Interviewer: The target is a cytidine deaminase from Verrucomicrobiota, possibly just one domain of it: MRTSSPPPPKPRKKPPPSSPTLPKTMTDPDLIQAALDARANAHAPYSKFQVGAALRTAAGAIITGANVESASYGLSCCAERVALFKAITDGHTDFTAMAIASHGGASPCGACRQLLAEQAPAATLHLIDSNQPETTTETTPQALLPNAFTGDQLPTDD

The starting design is a 65-residue minibinder: GYSRMNLLMFEIDSTPEFLADYGASEDAYRYAFDMQRILMQMIDNGASYEEVRDELDYMVEEFKQ

Co-folded model of the target and the binder:
Amino acid sequence: MRTSSPPPPKPRKKPPPSSPTLPKTMTDPDLIQAALDARANAHAPYSKFQVGAALRTAAGAIITGANVESASYGLSCCAERVALFKAITDGHTDFTAMAIASHGGASPCGACRQLLAEQAPAATLHLIDSNQPETTTETTPQALLPNAFTGDQLPTDD
Amino acid sequence: GYSRMNLLMFEIDSTPEFLADYGASEDAYRYAFDMQRILMQMIDNGASYEEVRDELDYMVEEFKQ
């Protein structure tokens, strides 16, 4: 049984450099700011990693979320899921963009990639480093999860 | 069904609880969060399933020591 904190993991293979982030004119600055503001509302006592998300609907509404962690970690909910589920249960059906803000501009986890592929497939995703919010990485659910398994692939009859 | 890489991402998502069996839960969670960030970045930078699988297995074994 380990009795002291382990050192942090180190990759054996150095990852390739992150894709260069080209300087861009801020697309949808209100959405980006909403994600940055939402990040302050995160409840992440275990990871200490705060994420904010802001979802833009086709009707122009912005729905925000932040991550909420549980001691039973499988119950934890990422910021993207909080925003997406709130928007869905409020009756929104068409999502054009999501901004996701964190220290370092982290990409979504696998679960959130699946949810975005199913529920916001047409959305443009903006990954925002809260330390450098004037530059962003732009991606899509399809880029993050190619050939995703969705409900369209489920049988439609008995 | 899910691609192999998709299933691997779900496995990466589950590492906090998995590692908690081998160490203090707070240490396991912190290690797993760092591991998740590294592995997901590898995926986003074009690493193959085999490269990511191999690195995940390596980091898990390092935690167990």

What does the site look like?

Designer: The binder's three helices meet the target's proline-rich N-terminal stretch, a patch around Y46 and Y73, and a surface that includes S107 to Q114 and L145 to F149. All the structures and binding effects here come from computation, not measurement.

Interviewer: Each design is compared with the baseline, the best so far. What is your verdict on E17->D, Y29->F, E55->R and M59->L: a help, a hindrance, or neither?

Designer: A predicted hindrance. D17 still hydrogen-bonds to the target's backbone, but F29, lacking a hydroxyl, loses the bond to the target's A71 and the contact with Y73. On helix 3, R55 reverses the charge that paired with the target's R12, L59 leaves its P9 and P11, and the binder shifts. Any of these losses could contribute.

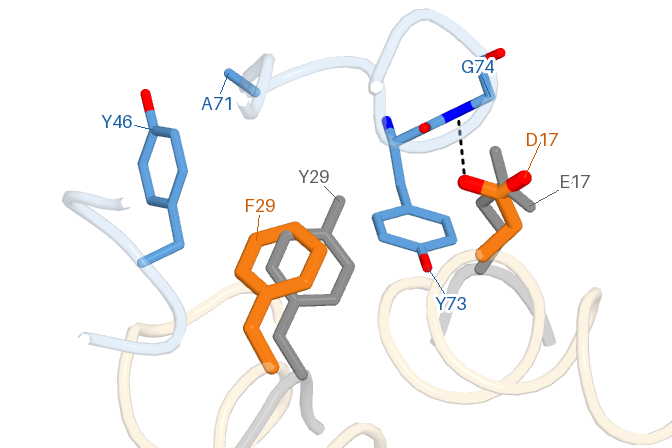
Y29->F and E17->D near the target's Y46, A71, Y73 and G74, with old side chains gray, new ones orange and target residues blue. Only one of the repeated predictions is pictured each time, with dashes for its possible hydrogen bonds; the text counts only contacts that most of the models share.

Interviewer: True or false: with Q41->G, D44->E, F63->P and K64->Q, the design binds less tightly than the baseline.

Designer: True, it is predicted to bind less tightly. No reliable binding arrangement emerges, so I can only describe what is at stake. Q41 hydrogen-bonds to the target's S18, D44 engages its S107 and R113, and F63 rests on its P6. Glycine and proline also tend to destabilize helices.

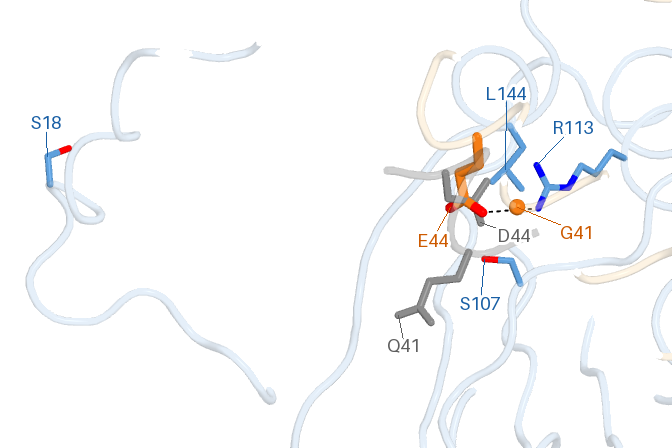
D44->E and Q41->G with the target's S18, S107, R113 and L144.

Interviewer: Classify the effect of I38->L, M40->F and M59->Y on affinity: enhancing, neutral, or detrimental?

Designer: Enhancing, by prediction, and this becomes the baseline. On helix 2, L38 adds the target's K10 to its contacts with P9 and P11, while F40 covers G110 as well as C109 and R113. Glycine has no side chain, so it leaves room for a flat ring to lie close. Y59 keeps only the target's P9. The extra packing plausibly outweighs some lost hydrogen bonds, though no mutation can be credited alone.

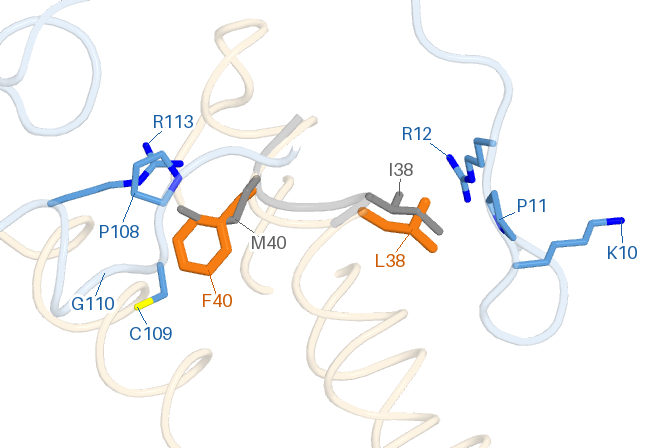
M40->F and I38->L beside the target's K10 to R12, P108 to G110, and R113.

Interviewer: Do E17->K and Y59->H help, hinder, or neither?

Designer: They hinder predicted binding. H59 only grazes the target's P9, where tyrosine sits firmly against it, so the smaller, more polar ring may be a poorer partner for proline. K17 still touches the target's Y73 and adds G74, so its contacts offer no explanation.

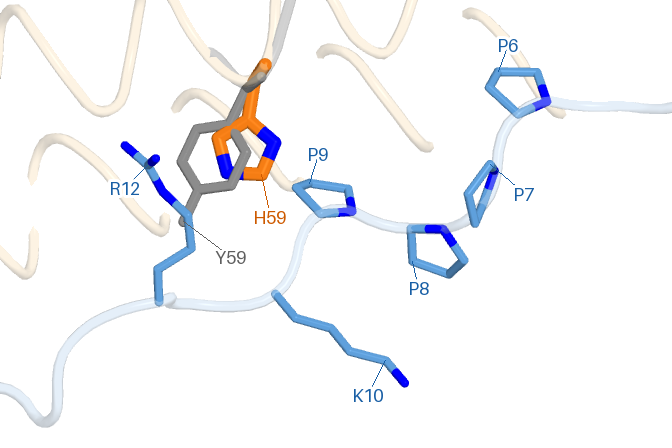
Y59->H alongside the target's P6 to K10 and R12.

Interviewer: True or false: M35->I, D44->E and E55->D weaken binding.

Designer: True, and the predicted drop is large. E44 keeps the hydrogen bond to the target's S107 but loses the salt bridge to R113. The charge is unchanged, so the extra methylene probably misplaces it. I35 gains contact with the target's P9 and D55 still pairs with its R12, which leaves position 44 as the main suspect.

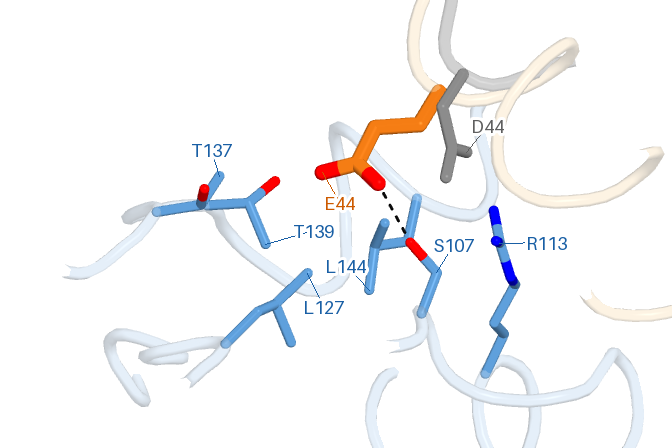
D44->E among target residues including S107, R113 and L144.

Interviewer: How would you classify P16->A with N45->E?

Designer: As enhancing in the model, so both carry forward. A16 touches the target's Y73 just as proline does, and alanine generally suits a helix better. E45 merely brushes the target's P16, where asparagine has no stable partner. The binder shifts, bringing its A20 onto the target's Y73 and letting its N6 bond to the P146 backbone. Those same contacts appear in the weaker K17 and H59 design, though, so they cannot be the whole explanation.

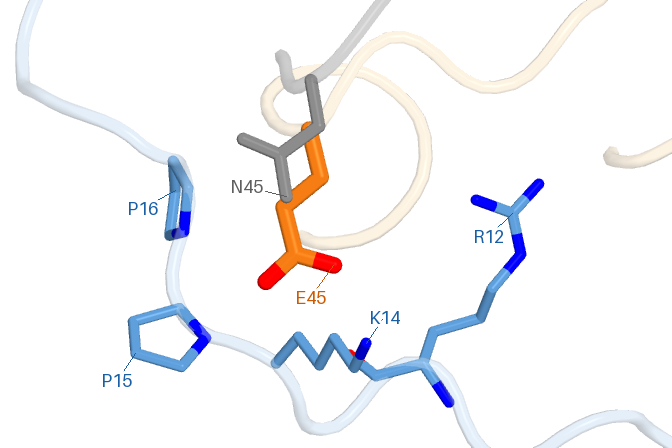
N45->E near the target's R12, K14, P15 and P16.

Interviewer: And your verdict on E26->I with E55->N?

Designer: Neither help nor hindrance, really; predicted binding is about level, and the baseline stays. I26 loosens the contact with the target's Y46. E55 has no lasting contact in this baseline, and N55 only skims the target's P9 and K10. The binder shifts and picks up contacts along the target's S5 to P7, perhaps compensating.

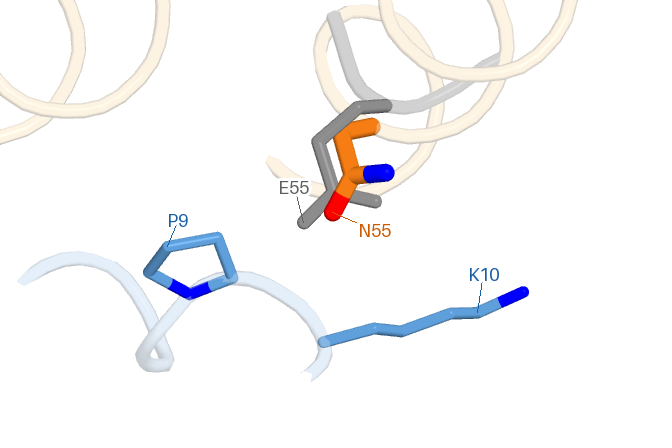
E55->N next to the target's P9 and K10.

Interviewer: True or false: the design with Y2->H, S14->D, D34->A and K64->F binds less tightly than the baseline.

Designer: False; it is predicted to bind more tightly and takes over as the baseline. None of the old residues holds a steady contact. Now H2, in the binder's opening loop, lies against the target's F149, and A34 against its P9. A methyl group probably suits a proline ring better than a carboxylate does. The binder's L38 and F63 also settle onto that proline-rich stretch. D14 and F64 stay clear of the target, so their role is uncertain.

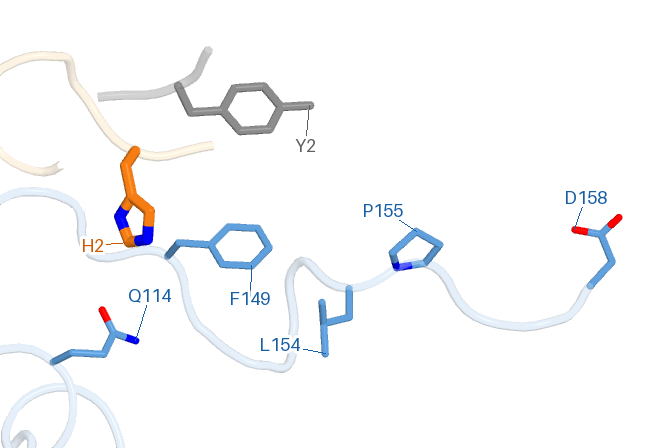
Y2->H with the target's Q114, F149, L154, P155 and D158.

Interviewer: Enhancing, neutral, or detrimental: D13->E, A16->W and R30->T?

Designer: Strongly detrimental in the prediction, with no trustworthy placement of the binder. In the baseline, D13 hydrogen-bonds to the backbone of the target's G110 and A111, an interaction that probably depends on side-chain length. Tryptophan might also be too bulky where A16 meets the target's Y73. R30 has only glancing contacts to lose.

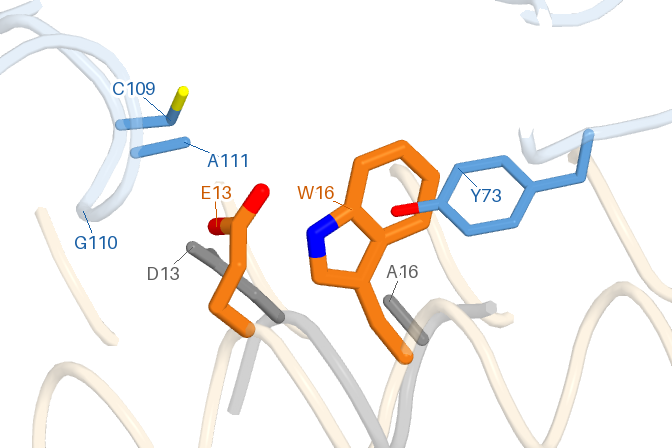
D13->E and A16->W by the target's Y73, C109, G110 and A111.

Interviewer: Are F40->Q, D44->Y and Y58->E a help or a hindrance, or neither?

Designer: A major hindrance, as modelled. Q40 keeps the target's C109 and bonds to R113 through its backbone, but no longer covers G110. Y44 finds the target's L127 and L144, yet gives up both the S107 hydrogen bond and the R113 salt bridge. E58 loses the tyrosine's contact with the target's R12, despite the complementary charge. The new contacts apparently cannot replace the old.

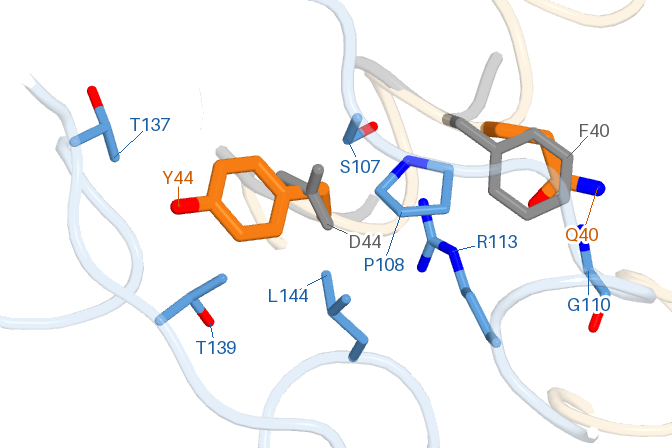
F40->Q and D44->Y facing target residues including S107, G110, R113 and L144.

Interviewer: True or false: N6->Y, E17->Y and A32->W loosen the binder's grip.

Designer: True, predicted binding is much weaker. Y6 trades a hydrogen bond to the target's P146 for bonds to Q114 and F149, and Y17 retains the target's Y73 and G74. W32 hardly reaches the Y73 that alanine sits against, perhaps because it cannot fit there. The contacts do not really account for so large a drop.

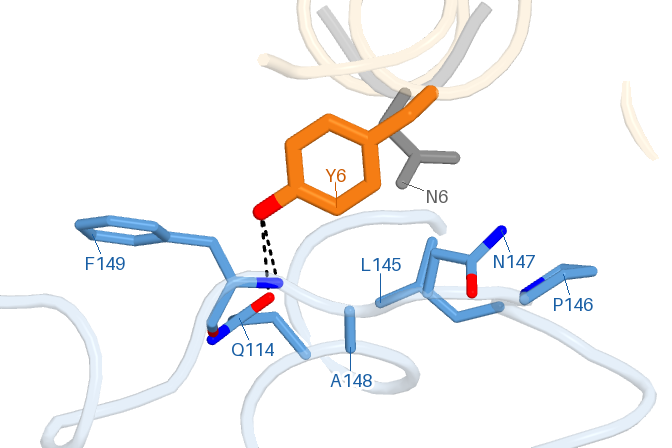
N6->Y beside the target's Q114 and L145 to F149.

Interviewer: Classify G1->Y, E17->F, D21->M and L38->F.

Designer: Detrimental, by a wide computed margin. M21 touches the target's S72 but cannot make aspartate's hydrogen bond to the Y73 backbone. F38 holds only the target's P11, whereas leucine spans P9 to P11. Y1 finds no partner, and F17 keeps glutamate's neighbors. I suspect positions 21 and 38, though the loss of charge at 17 could matter too.

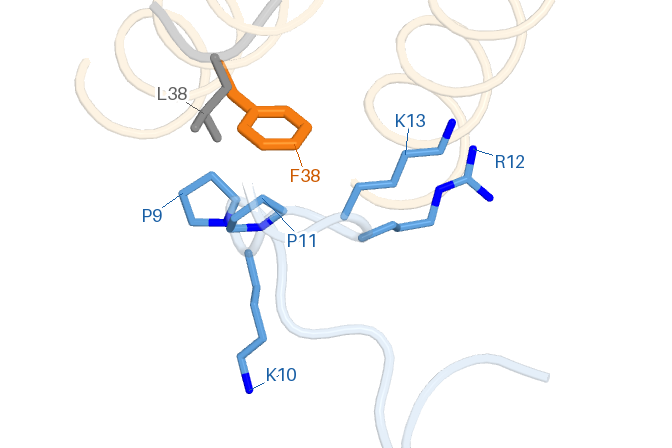
L38->F along the target's P9 to K13.

Interviewer: What is the verdict on M9->R, E17->N and F40->A?

Designer: A severe predicted hindrance, and no dependable complex emerges. Arginine puts a charge where M9 meets the target's nonpolar L145, and alanine removes the ring covering its C109, G110 and R113. Either could be costly, and so could changing E17 beside the target's Y73.

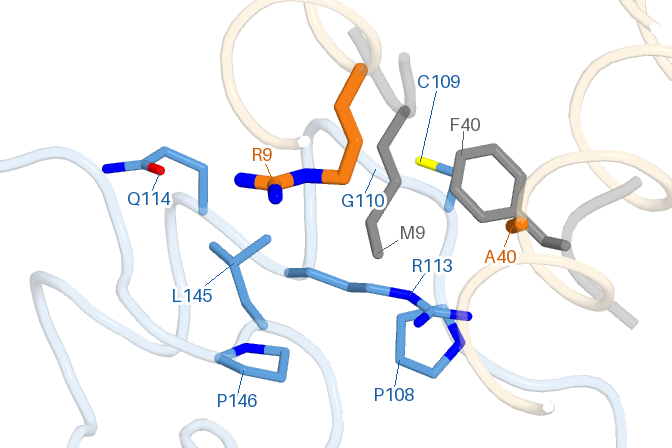
M9->R and F40->A with target residues including C109, G110, R113 and L145.

Interviewer: True or false: Y29->I, R30->K, Y31->H and F63->Q give weaker binding than the baseline.

Designer: True, according to the prediction. I29 stays near the target's Y46 and Y73 but loses S47, E69 and the hydrogen bond to S76. H31 and Q63 let go of the target's prolines, where Y31 covers P6, P8 and P9 and F63 covers P6. Aromatic faces stack well on proline, so these losses probably outweigh K30's firmer contact with the target's Y46.

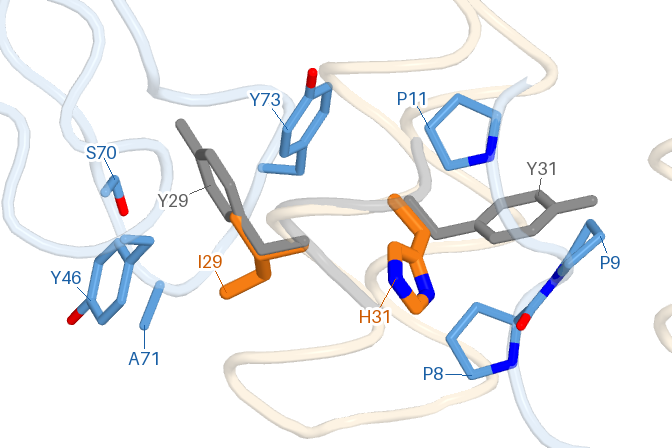
Y29->I and Y31->H near target residues including P8, P9, Y46 and Y73.

Interviewer: Which class fits F10->W, E26->R, A28->V and L38->F?

Designer: Detrimental to predicted affinity. W10 slips off the target's G110 and only skims Q114. R26 gains a bond to the target's P45 backbone but forfeits the salt bridge with K48, while V28, like alanine, contributes little contact. F38 moves to the target's P15, again failing to span P9 to P11, which suggests leucine fits that stretch better.

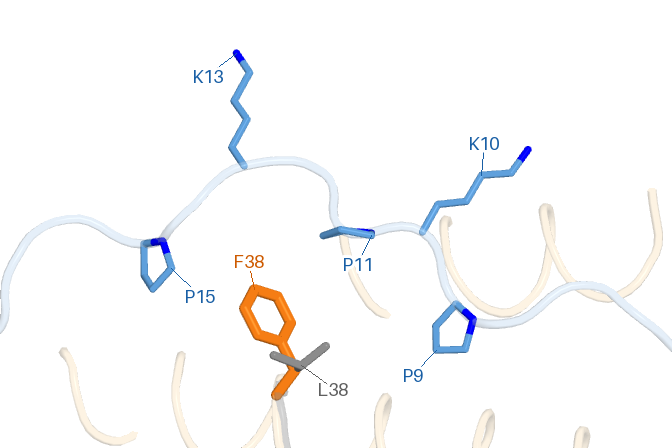
L38->F with the target's P9, K10, P11, K13 and P15.

Interviewer: Do E17->N and A20->E help, hinder, or neither?

Designer: They greatly hinder modelled binding. N17 bonds to the target's G74 backbone but stops packing on Y73. E20 bonds to that tyrosine's backbone, while the binder's D21 and F33 lose their own bonds to it. The new hydrogen bonds may simply displace a better arrangement.

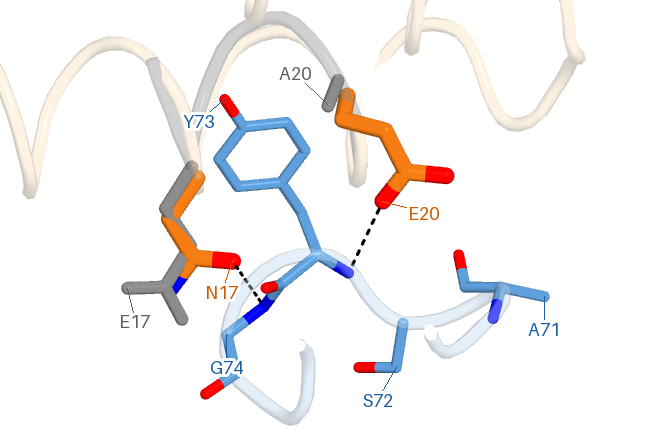
E17->N and A20->E around the target's A71 to G74.

Interviewer: Which design comes out best overall?

Designer: The one carrying Y2->H, S14->D, P16->A, D34->A, I38->L, M40->F, N45->E, M59->Y and K64->F. It has a confidently modelled interface and far better predicted binding than the start: GHSRMNLLMFEIDDTAEFLADYGASEDAYRYAFAMQRLLFQMIDEGASYEEVRDELDYYVEEFFQ

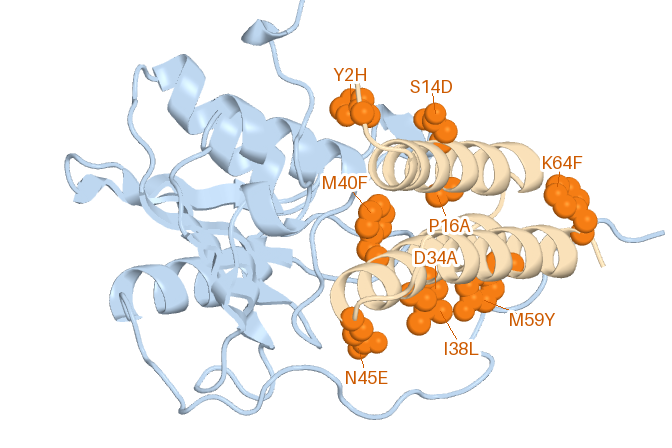
The final complex, with the target pale blue, the binder pale orange and side chains that differ from the start as orange spheres.

Interviewer: So what does this target want from a binder?

Designer: The mutations come in groups, so each preference is an inference. The predictions favor short acids at binder positions 13 and 44, facing the target's G110 and A111 backbone and its S107 and R113. Around those, they favor nonpolar packing from the binder's M9, F10 and F40.

Around the target's Y73, they favor alanines at binder positions 16, 20 and 32, with D21 and Y29 supplying hydrogen bonds. E17 is worth keeping, since every design that replaces it fares worse, although the reason is unclear. Along the target's prolines, they favor aromatics at 31, 59 and 63, alanine at 34 and leucine at 38.

They disfavor lengthening D13 or D44, enlarging those alanines, putting phenylalanine at 38, and swapping the packing aromatics for small or polar residues.